The target is a bacterial 8-oxo-dGTP diphosphatase.

Target sequence: MIEYTQRKNEMKRNVNIIVVFNQNKSKVLMCKRKKAPFKGLYNFVGGKIEPNEDHLQAAYRELAEETNISKTDIELIHFMDFTYYLDDTLLETYIGTLSTNVDIHGEENQLAWIKLTDDFKDLNRFAGNGNIYHILKEISLMMPF

Starting binder sequence: SDDDEDNERKLRKLRKILRRVSRFLAKLPDSEQSRKRRALYESAVELFKAAEAAEDPESKRELINSSEMFVWFALSGRGDREERRELL

Folding the sequences together gives this model.
């Protein structure tokens, strides 16, 4: 318990991703990357956790900054951590389901609802070299639909 | 460049990690879960090979990170986190 908390806080970079499902859990919210690597490919919403920032609040902040989704629309749950020891980076994964179908508008088609039946192994559409498929698979194994 | 030297250092460390994980997985009895772990390990190896071949330092860094994430997937499975940490 204490060791895990200390290791998380000691990484040079702390980042998050937020996996948002629509109300009926048929789709996941994704955002096209603006810069290399993976420019134009879909990734989850996320960003840096600032020093001394509460990690749950950082997840809500990143979500609000990149979408029009607020704390009243969704409850975020800290699901899983991935530690890139070689890159001195902690990646925190949060999940949530919208309480209602919110009309989500991104700048110039940056945001999209992607069907969970889509082929998330398609490296021409999805960032992360296959990571997105496996993150979604881990969520489905831990969270009964 | 400094990025190239950093990536080469990471590749040397990752190769050692992959060897240790391979030996650990080889000791597991055959099961559906151990077969899934070995398949995820093979994905990590393919990403490692792609990282070795990549010329662009940023792409190489991303492939190294992806390979390490698949090592985490292969070692995941609701087991003892301390045991997995010891391998890395």
């Amino acid at each position: 318990m204490i060791e895990y908390t200390q290791r998380k806080n000691e990484m040079k970079r702390n980042v998050n991703i937020i996996v948002v499902f629509n109300q009926n859990k048929s789709k996941v919210l994704m955002c096209k990357r603006k810069k290399a690597p993976f420019k134009g490919l879909y990734n989850f919403v996320g960003g840096k956790i600032e020093p001394n920032e509460d990690h749950l609040q950082a997840a809500y902040r990143e979500l609000a900054e990149e979408t029009n989704i607020s704390k009243t629309d969704i409850e975020l749950i800290h699901f899983m951590d991935f530690t890139y020891y070689l890159d001195d980076t902690l990646l925190e994964t949060y999940i949530g389901t919208l309480s209602t179908n919110v009309d989500i508008h991104g700048e110039e088609n940056q945001l999209a609802w992607i069907k969970l039946t889509d082929d998330f192994k398609d490296l021409n559409r999805f960032a992360g070299n296959g990571n997105i498929y496996h993150i979604l698979k881990e969520i489905s194994l831990m969270m009964p639909f | 460049s400094d990025d190239d030297e950093d990536n080469e250092r990471k590749l040397r460390k990752l190769r050692k990690i992959l060897r240790r994980v391979s030996r650990f997985l080889a000791k597991l009895p055959d099961s559906e879960q151990s077969r899934k772990r070995r398949a995820l390990y093979e994905s990590a190896v393919e990403l490692f090979k792609a990282a070795e071949a990549a010329e662009d330092p940023e792409s190489k860094r991303e492939l190294i990170n992806s390979s390490e994430m698949f090592v985490w997937f292969a070692l995941s499975g609701r087991g003892d986190r301390e045991e997995r940490r010891e391998l890395l």

All structures and binding effects described here are predicted by computation rather than measured in a laboratory.

The first variant introduces R78F into the starting binder, which serves as the template. R78 lies in a loop and has no lasting contact with the target. The mutation is worth a look, because it is predicted to impair binding. The phenylalanine makes no lasting contact either, while binder W72 stops packing against target T83. The effect of trading a charge for an aromatic ring here seems indirect, and the contacts do not show how it arises.

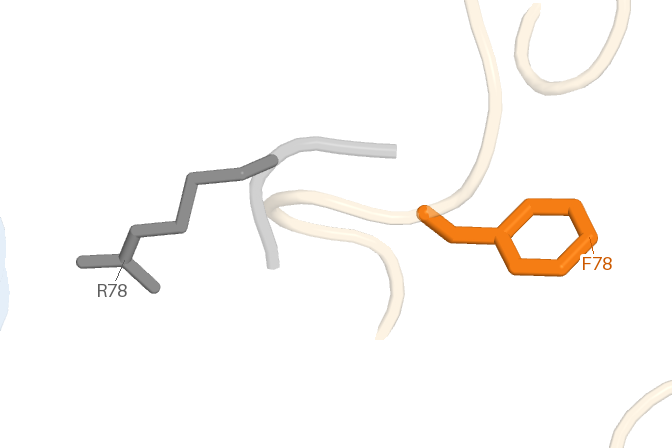
R78F, with the old side chain gray and the new one orange; target residues, blue in close-ups, are too distant to appear here. Dashes in these pictures mark polar contacts in a single prediction; the description keeps to bonds found in a majority of the models.

E68R reverses a charge in helix 3, where E68 rests against target Y84 and L86 and hydrogen-bonds to the backbone of target Y85 and L86. According to the structural model, the mutation greatly decreases binding, and no reliable bound arrangement emerges. A carboxylate can accept hydrogen bonds from backbone NH groups, whereas the arginine side chain is a donor, so the mutation probably removes an anchor.

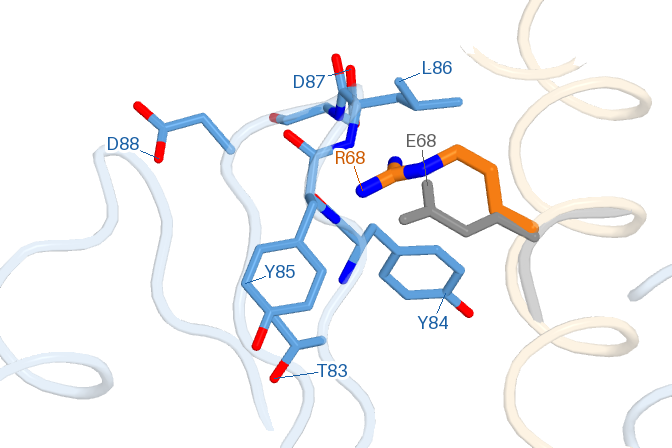
E68R overlaid on the template's pose, beside target residues T83 through D88.

K10L+L14Q+F73Y alters helices 1 and 3. In helix 1, K10 and L14 both touch target L86, and K10 forms a salt bridge with target D87; in helix 3, F73 lies against target F82 and H134. The predicted outcome for engagement of the target is a large loss. The binder cannot be placed with confidence. Removing the salt bridge and adding polar groups at nonpolar contacts could each contribute.

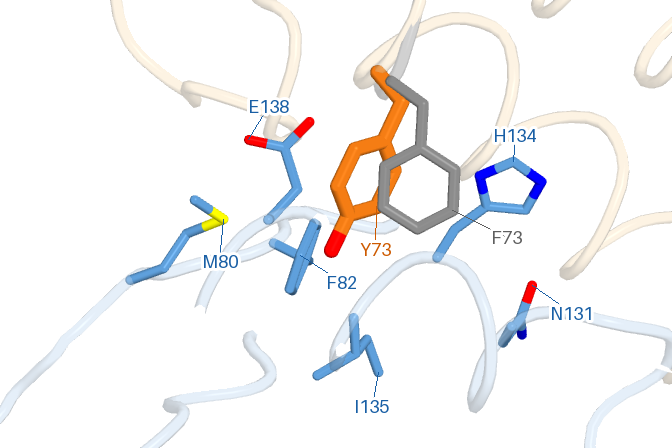
The F73Y mutation on the template's pose, near target F82, N131, H134 and E138.

K10T+L14V+L47F changes the same helix 1 pair beside target L86 and D87, together with L47, which touches target N129 from helix 2. The combination is expected to weaken binding severely, leaving no well-defined complex. Threonine and valine are shorter, β-branched and less suited to a helix, and phenylalanine may crowd the target's loop, but these effects cannot be separated.

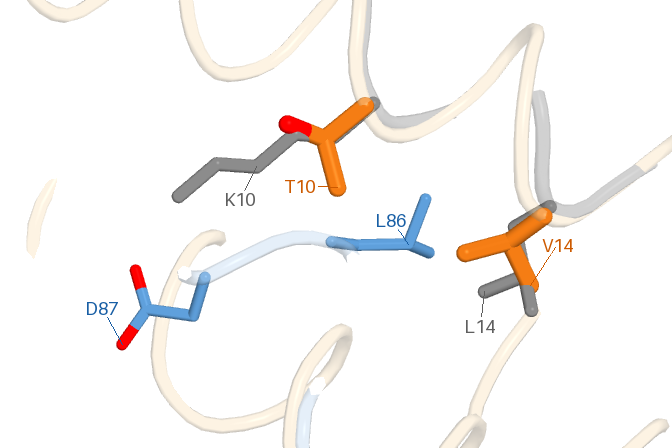
K10T and L14V on the template's pose, with target L86 and D87.

L40S+E68R+F73L replaces L40 in helix 2 and F73, which both touch target H134, along with E68, the partner of the target backbone at Y85 and L86. In terms of predicted binding, it makes the binder far inferior to the template. No dependable pose is found. E68R causes a large loss by itself, so little can be inferred about the smaller side chains at 40 and 73.

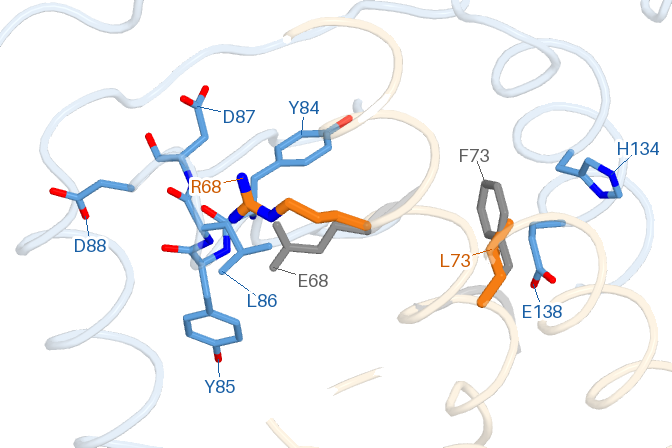
E68R and F73L on the template's pose, with target Y84 through D88, H134 and E138.

K13W puts an indole in helix 1, in place of a lysine that leans on target L86. It merits attention because the model has it impairing binding. The tryptophan still touches target L86 but finds no new partner, and the binder shifts on the target. A rigid ring may be harder to accommodate here than a flexible lysine chain.

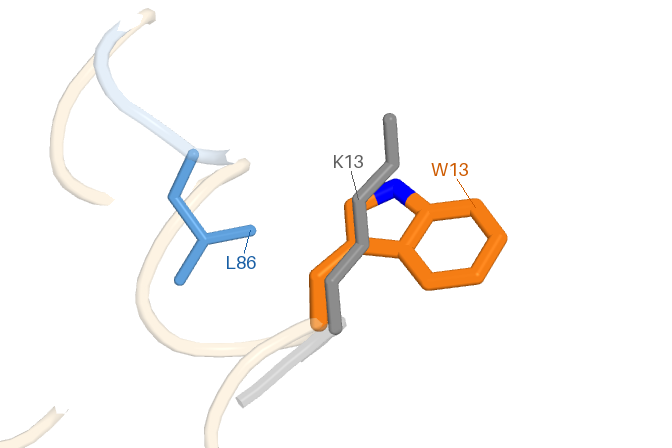
K13W next to target L86.

L40Y+S66A+F70S changes the face formed by helices 2 and 3. In the template, L40 touches target H134, S66 packs against and hydrogen-bonds to target N129, and F70 covers target G130, N131 and H134. According to the structural model, the combination greatly increases binding, and it becomes the template.

Y40 keeps the packing against target H134 and adds a hydrogen bond to it, while S70 and the backbone of A66 both hydrogen-bond to target N131. The binder settles into a shifted pose in which its S43 forms hydrogen bonds with target N129, involving both backbone and side-chain groups. In exchange, binder W72 loses its hydrogen bond and packing with target T83, and binder F73 leaves target F82. Smaller side chains at 66 and 70 plausibly let the helices approach this polar patch and satisfy its hydrogen-bonding groups, although no single mutation can be given the credit.

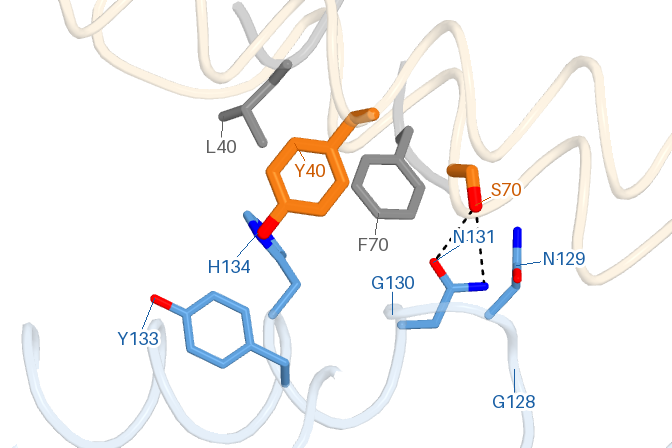
F70S and L40Y, with target G128 through N131, Y133 and H134.

E62Q neutralizes a helix 3 glutamate that, in the new template, forms a salt bridge with target R33 and rests on target P37. The computed outcome for engagement of the target is a large loss. Glutamine retains the proline contact but not the salt bridge, and the pose moves. Binder Y40 loses its hydrogen bond to target H134, and binder S43 loses part of its network with target N129, although binder F73 gains contact with target F82 and E138. Since glutamine is nearly the same size as glutamate, the charge probably helps hold the binder in register.

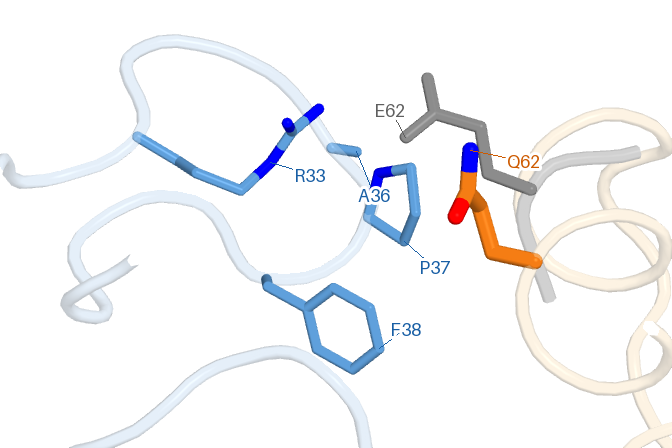
E62Q among target R33, A36, P37 and F38.

K10L, now on its own, replaces the helix 1 lysine that touches target L86 and pairs with target D87. It is expected to weaken binding. Leucine preserves the packing but cannot form the salt bridge. Elsewhere, binder E58 gains a salt bridge with target K35, and binder W72 loses contact with target Y4. The lysine's charge appears to contribute something that a hydrocarbon chain alone cannot.

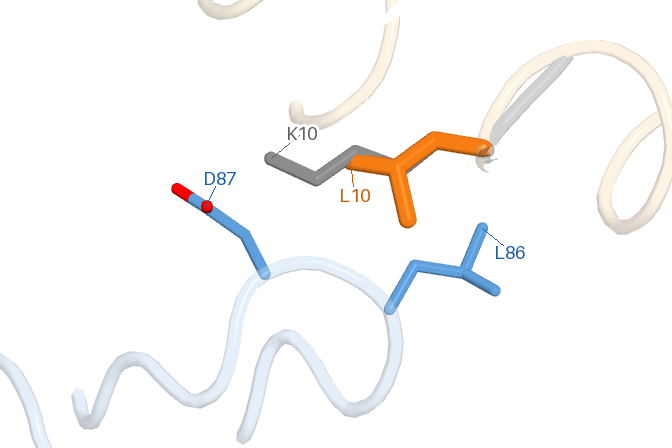
K10L beside target L86 and D87.

E46A+A66M+F73Y involves E46 in helix 2, which hydrogen-bonds to target N129; A66, whose backbone bonds to target N131; and F73, now against target Y4, N131 and H134. In terms of modelled binding, the variant is far inferior to the template, and its placement is uncertain. Methionine may be too long for the close approach at 66, though the deleted carboxylate or the added hydroxyl could also matter.

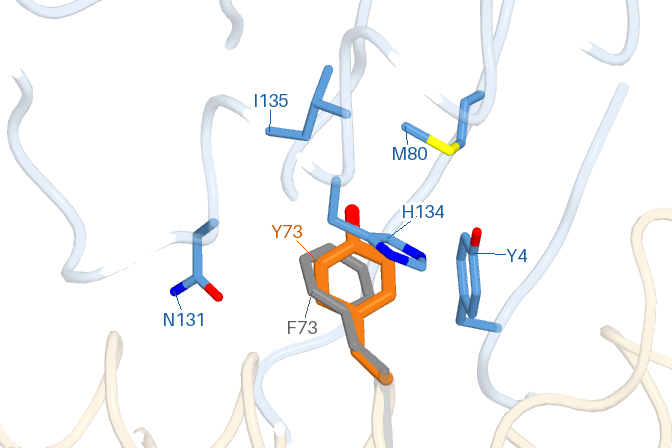
The F73Y mutation on the template's pose, with target Y4, M80, N131, H134 and I135.

L14G+R61A+N65W combines a change at L14, which touches target L86, with two in helix 3. R61 forms a salt bridge with target D87 while lying near the like charge of target R13, and N65 hydrogen-bonds to the same aspartate and packs against target Y84. The set is worth examining, because it is predicted to impair binding greatly. No convincing complex results. Any relief of charge repulsion is probably outweighed by depriving the aspartate of partners, adding a bulky ring or loosening helix 1 with glycine.

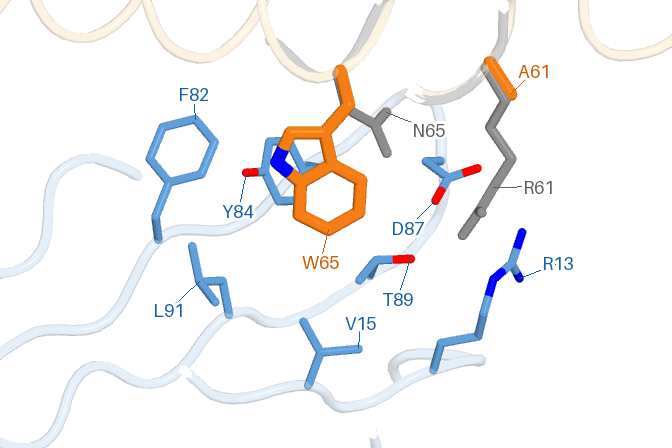
N65W and R61A on the template's pose, near target R13, Y84 and D87.

A66L+E68Q+F73L lies wholly in helix 3, where A66 and F73 meet target N131 and E68 bonds to the backbone of target Y85 and L86. According to the structural model, it sharply decreases binding, with no trustworthy pose. Leucine may crowd position 66, glutamine is a weaker hydrogen-bond acceptor than glutamate, and position 73 loses its flat ring. Any of these could be responsible.

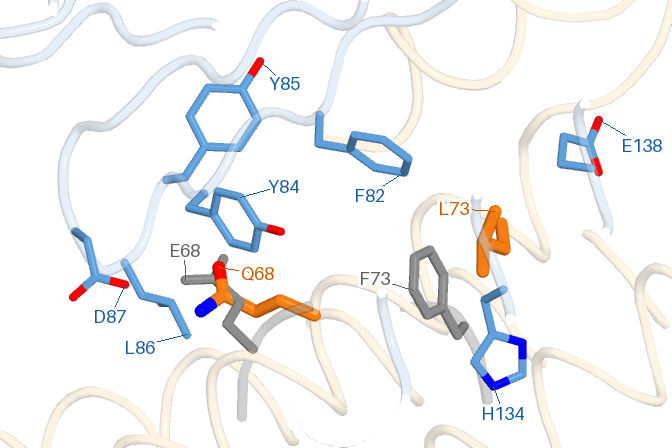
E68Q and F73L, with target F82, Y84 through D87, H134 and E138.

M69W enlarges a helix 3 methionine that nestles among target F82, Y84 and N131. The predicted result for engagement of the target is a large loss. Tryptophan keeps those neighbors and also reaches target L91, H134 and I135, but the binder is displaced. Its S43 loses part of the hydrogen bonding to target N129, and its L47 comes away from target F38. The indole seems to act as a wedge, gaining local contact at the expense of the fit of helix 2.

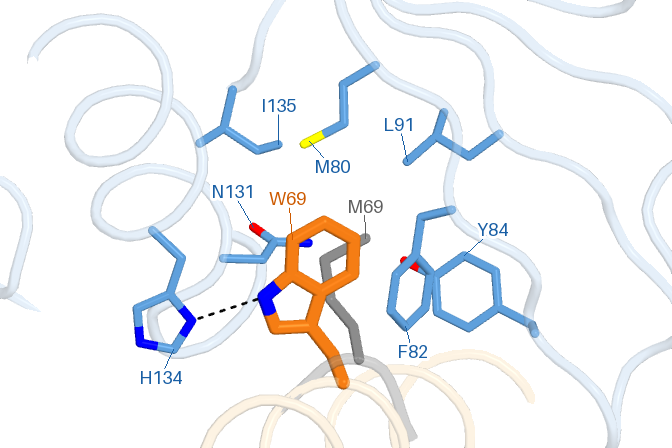
M69W among target M80, F82, Y84, L91, N131, H134 and I135.

E62Y+M69E+F73N replaces the salt-bridge partner of target R33, the methionine against target F82 and Y84, and the phenylalanine against target H134. It is expected to weaken binding greatly, and the model settles on no clear arrangement. Losing the charge at 62 is already costly in E62Q, and placing a carboxylate and an amide at nonpolar contacts probably adds a desolvation penalty.

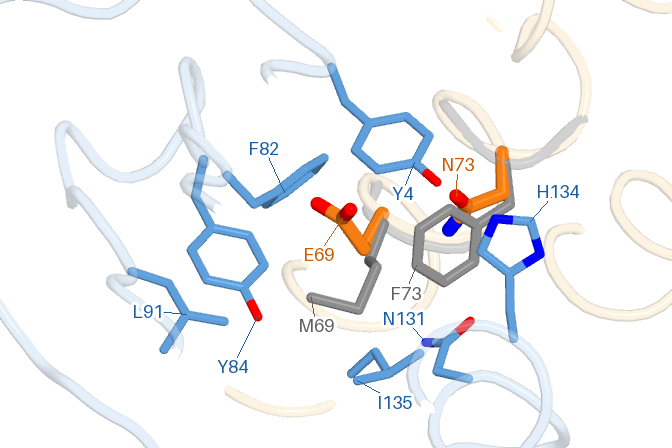
M69E and F73N on the template's pose, near target F82, Y84, N131 and H134.

I64F+A66G+M69S changes I64, which only grazes target L86, along with A66 beside target N131 and M69 against target F82 and Y84. In terms of predicted binding, it leaves the binder far inferior to the template. The bound geometry is unresolved. Serine is probably too small and polar to fill the methionine's place, and glycine may destabilize helix 3, while the part played by F64 is unknown.

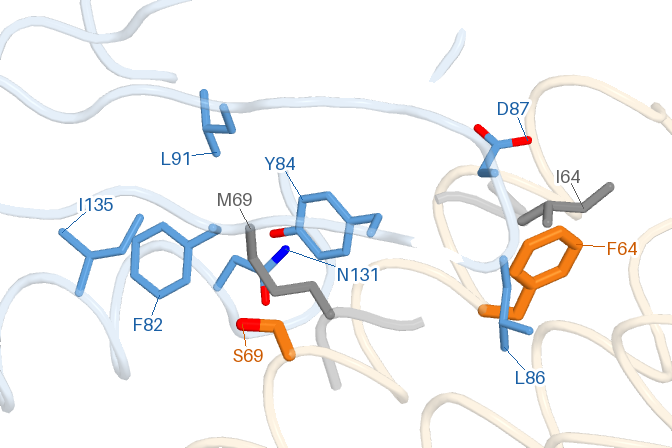
M69S and I64F, with target F82, Y84, L86 and N131 among their neighbors.

E83L replaces a helix 4 glutamate that has no persistent contact with the target. It is worth a look, because it is predicted to improve binding, and it is carried forward into the template. The leucine has no persistent contact either, so the interface does not explain the gain. An effect on the binder's own helix or overall charge is possible.

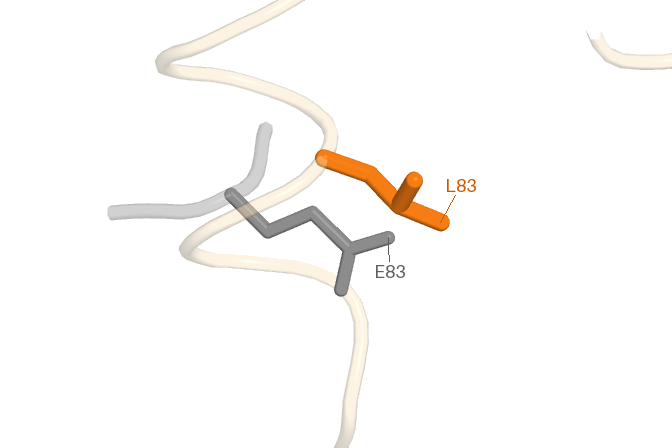
E83L in the binder, with no target residue near enough to be drawn.

S59A removes a helix 3 hydroxyl that hydrogen-bonds to the backbone of target A36. According to the structural model, it leaves binding essentially unaffected, and the template keeps S59. Alanine packs against the same target residue instead. The hydrogen bond may be worth little in competition with water, or the new packing may offset its loss.

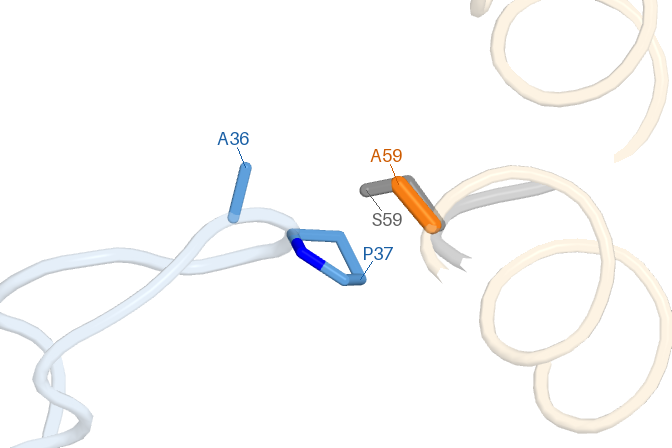
S59A beside target A36 and P37.

E68L+M69V+W72F alters the part of helix 3 that faces target F82 through L86. E68 bonds to the target backbone there, M69 touches target F82 and Y84, and W72 lies against target F82 and Y85. The computed outcome for engagement of the target is a large loss, without a credible pose. Leucine cannot make the glutamate's hydrogen bonds, and the smaller residues at 69 and 72 may leave gaps, suggesting that hydrophobicity alone is not enough here.

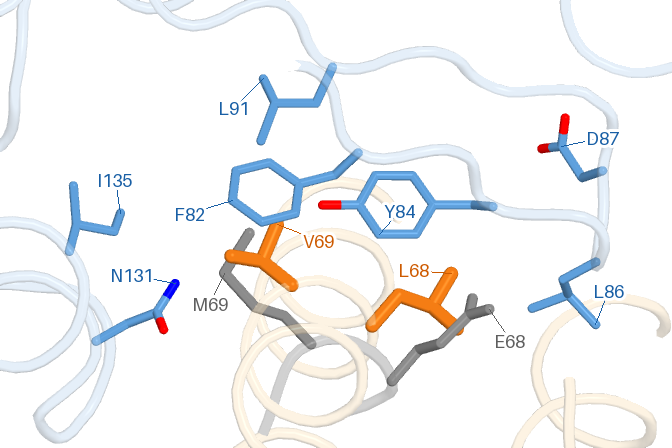
E68L and M69V on the template's pose, near target F82, Y84, L86 and N131.

The best design overall is the starting binder with L40Y+S66A+F70S+E83L. It is predicted to bind far better than the start, and its interface is modelled with confidence.

Final binder sequence: SDDDEDNERKLRKLRKILRRVSRFLAKLPDSEQSRKRRAYYESAVELFKAAEAAEDPESKRELINASEMSVWFALSGRGDRELRRELL

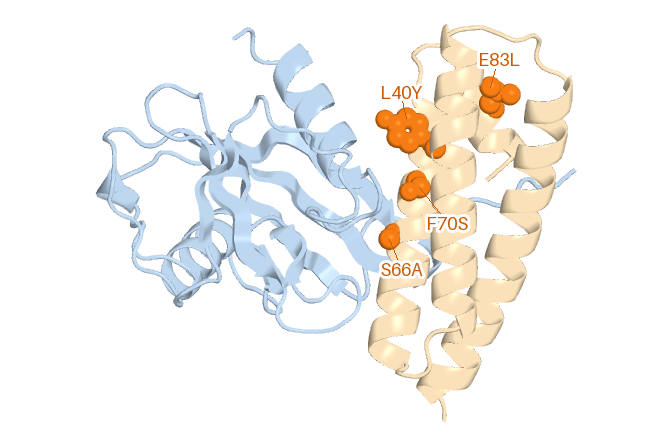
The final complex, with the target pale blue, the binder pale orange and the side chains that differ from the start as orange spheres.

The predictions favor a binder whose helix 3 carries most of the interface, with charges matched to specific partners. Single mutations support a glutamate at 68 for the backbone of target Y85 and L86, a glutamate at 62 for target R33, and, in helix 1, a lysine at 10 for target D87. Binder R61 and N65 also engage that aspartate, while binder K13 and L14 flank target L86. Against target F82 and Y84, a flexible methionine at 69 is preferred to tryptophan. The binder's aromatic W72 and F73 complete the packing, although neither is tested alone.

Around target N129, N131 and H134, the predictions favor tyrosine at 40, alanine at 66 and serine at 70 as a set, in a pose that lets binder S43 hydrogen-bond to the target. Position 59 accepts serine or alanine. Away from the interface, leucine is favored over glutamate at 83 and arginine over phenylalanine at 78, for reasons the contacts leave open. The changes to avoid, by these predictions, are neutralizing or reversing the charges at 10, 62 and 68, placing tryptophan at 13 or 69 and, less certainly, adding bulk at 66.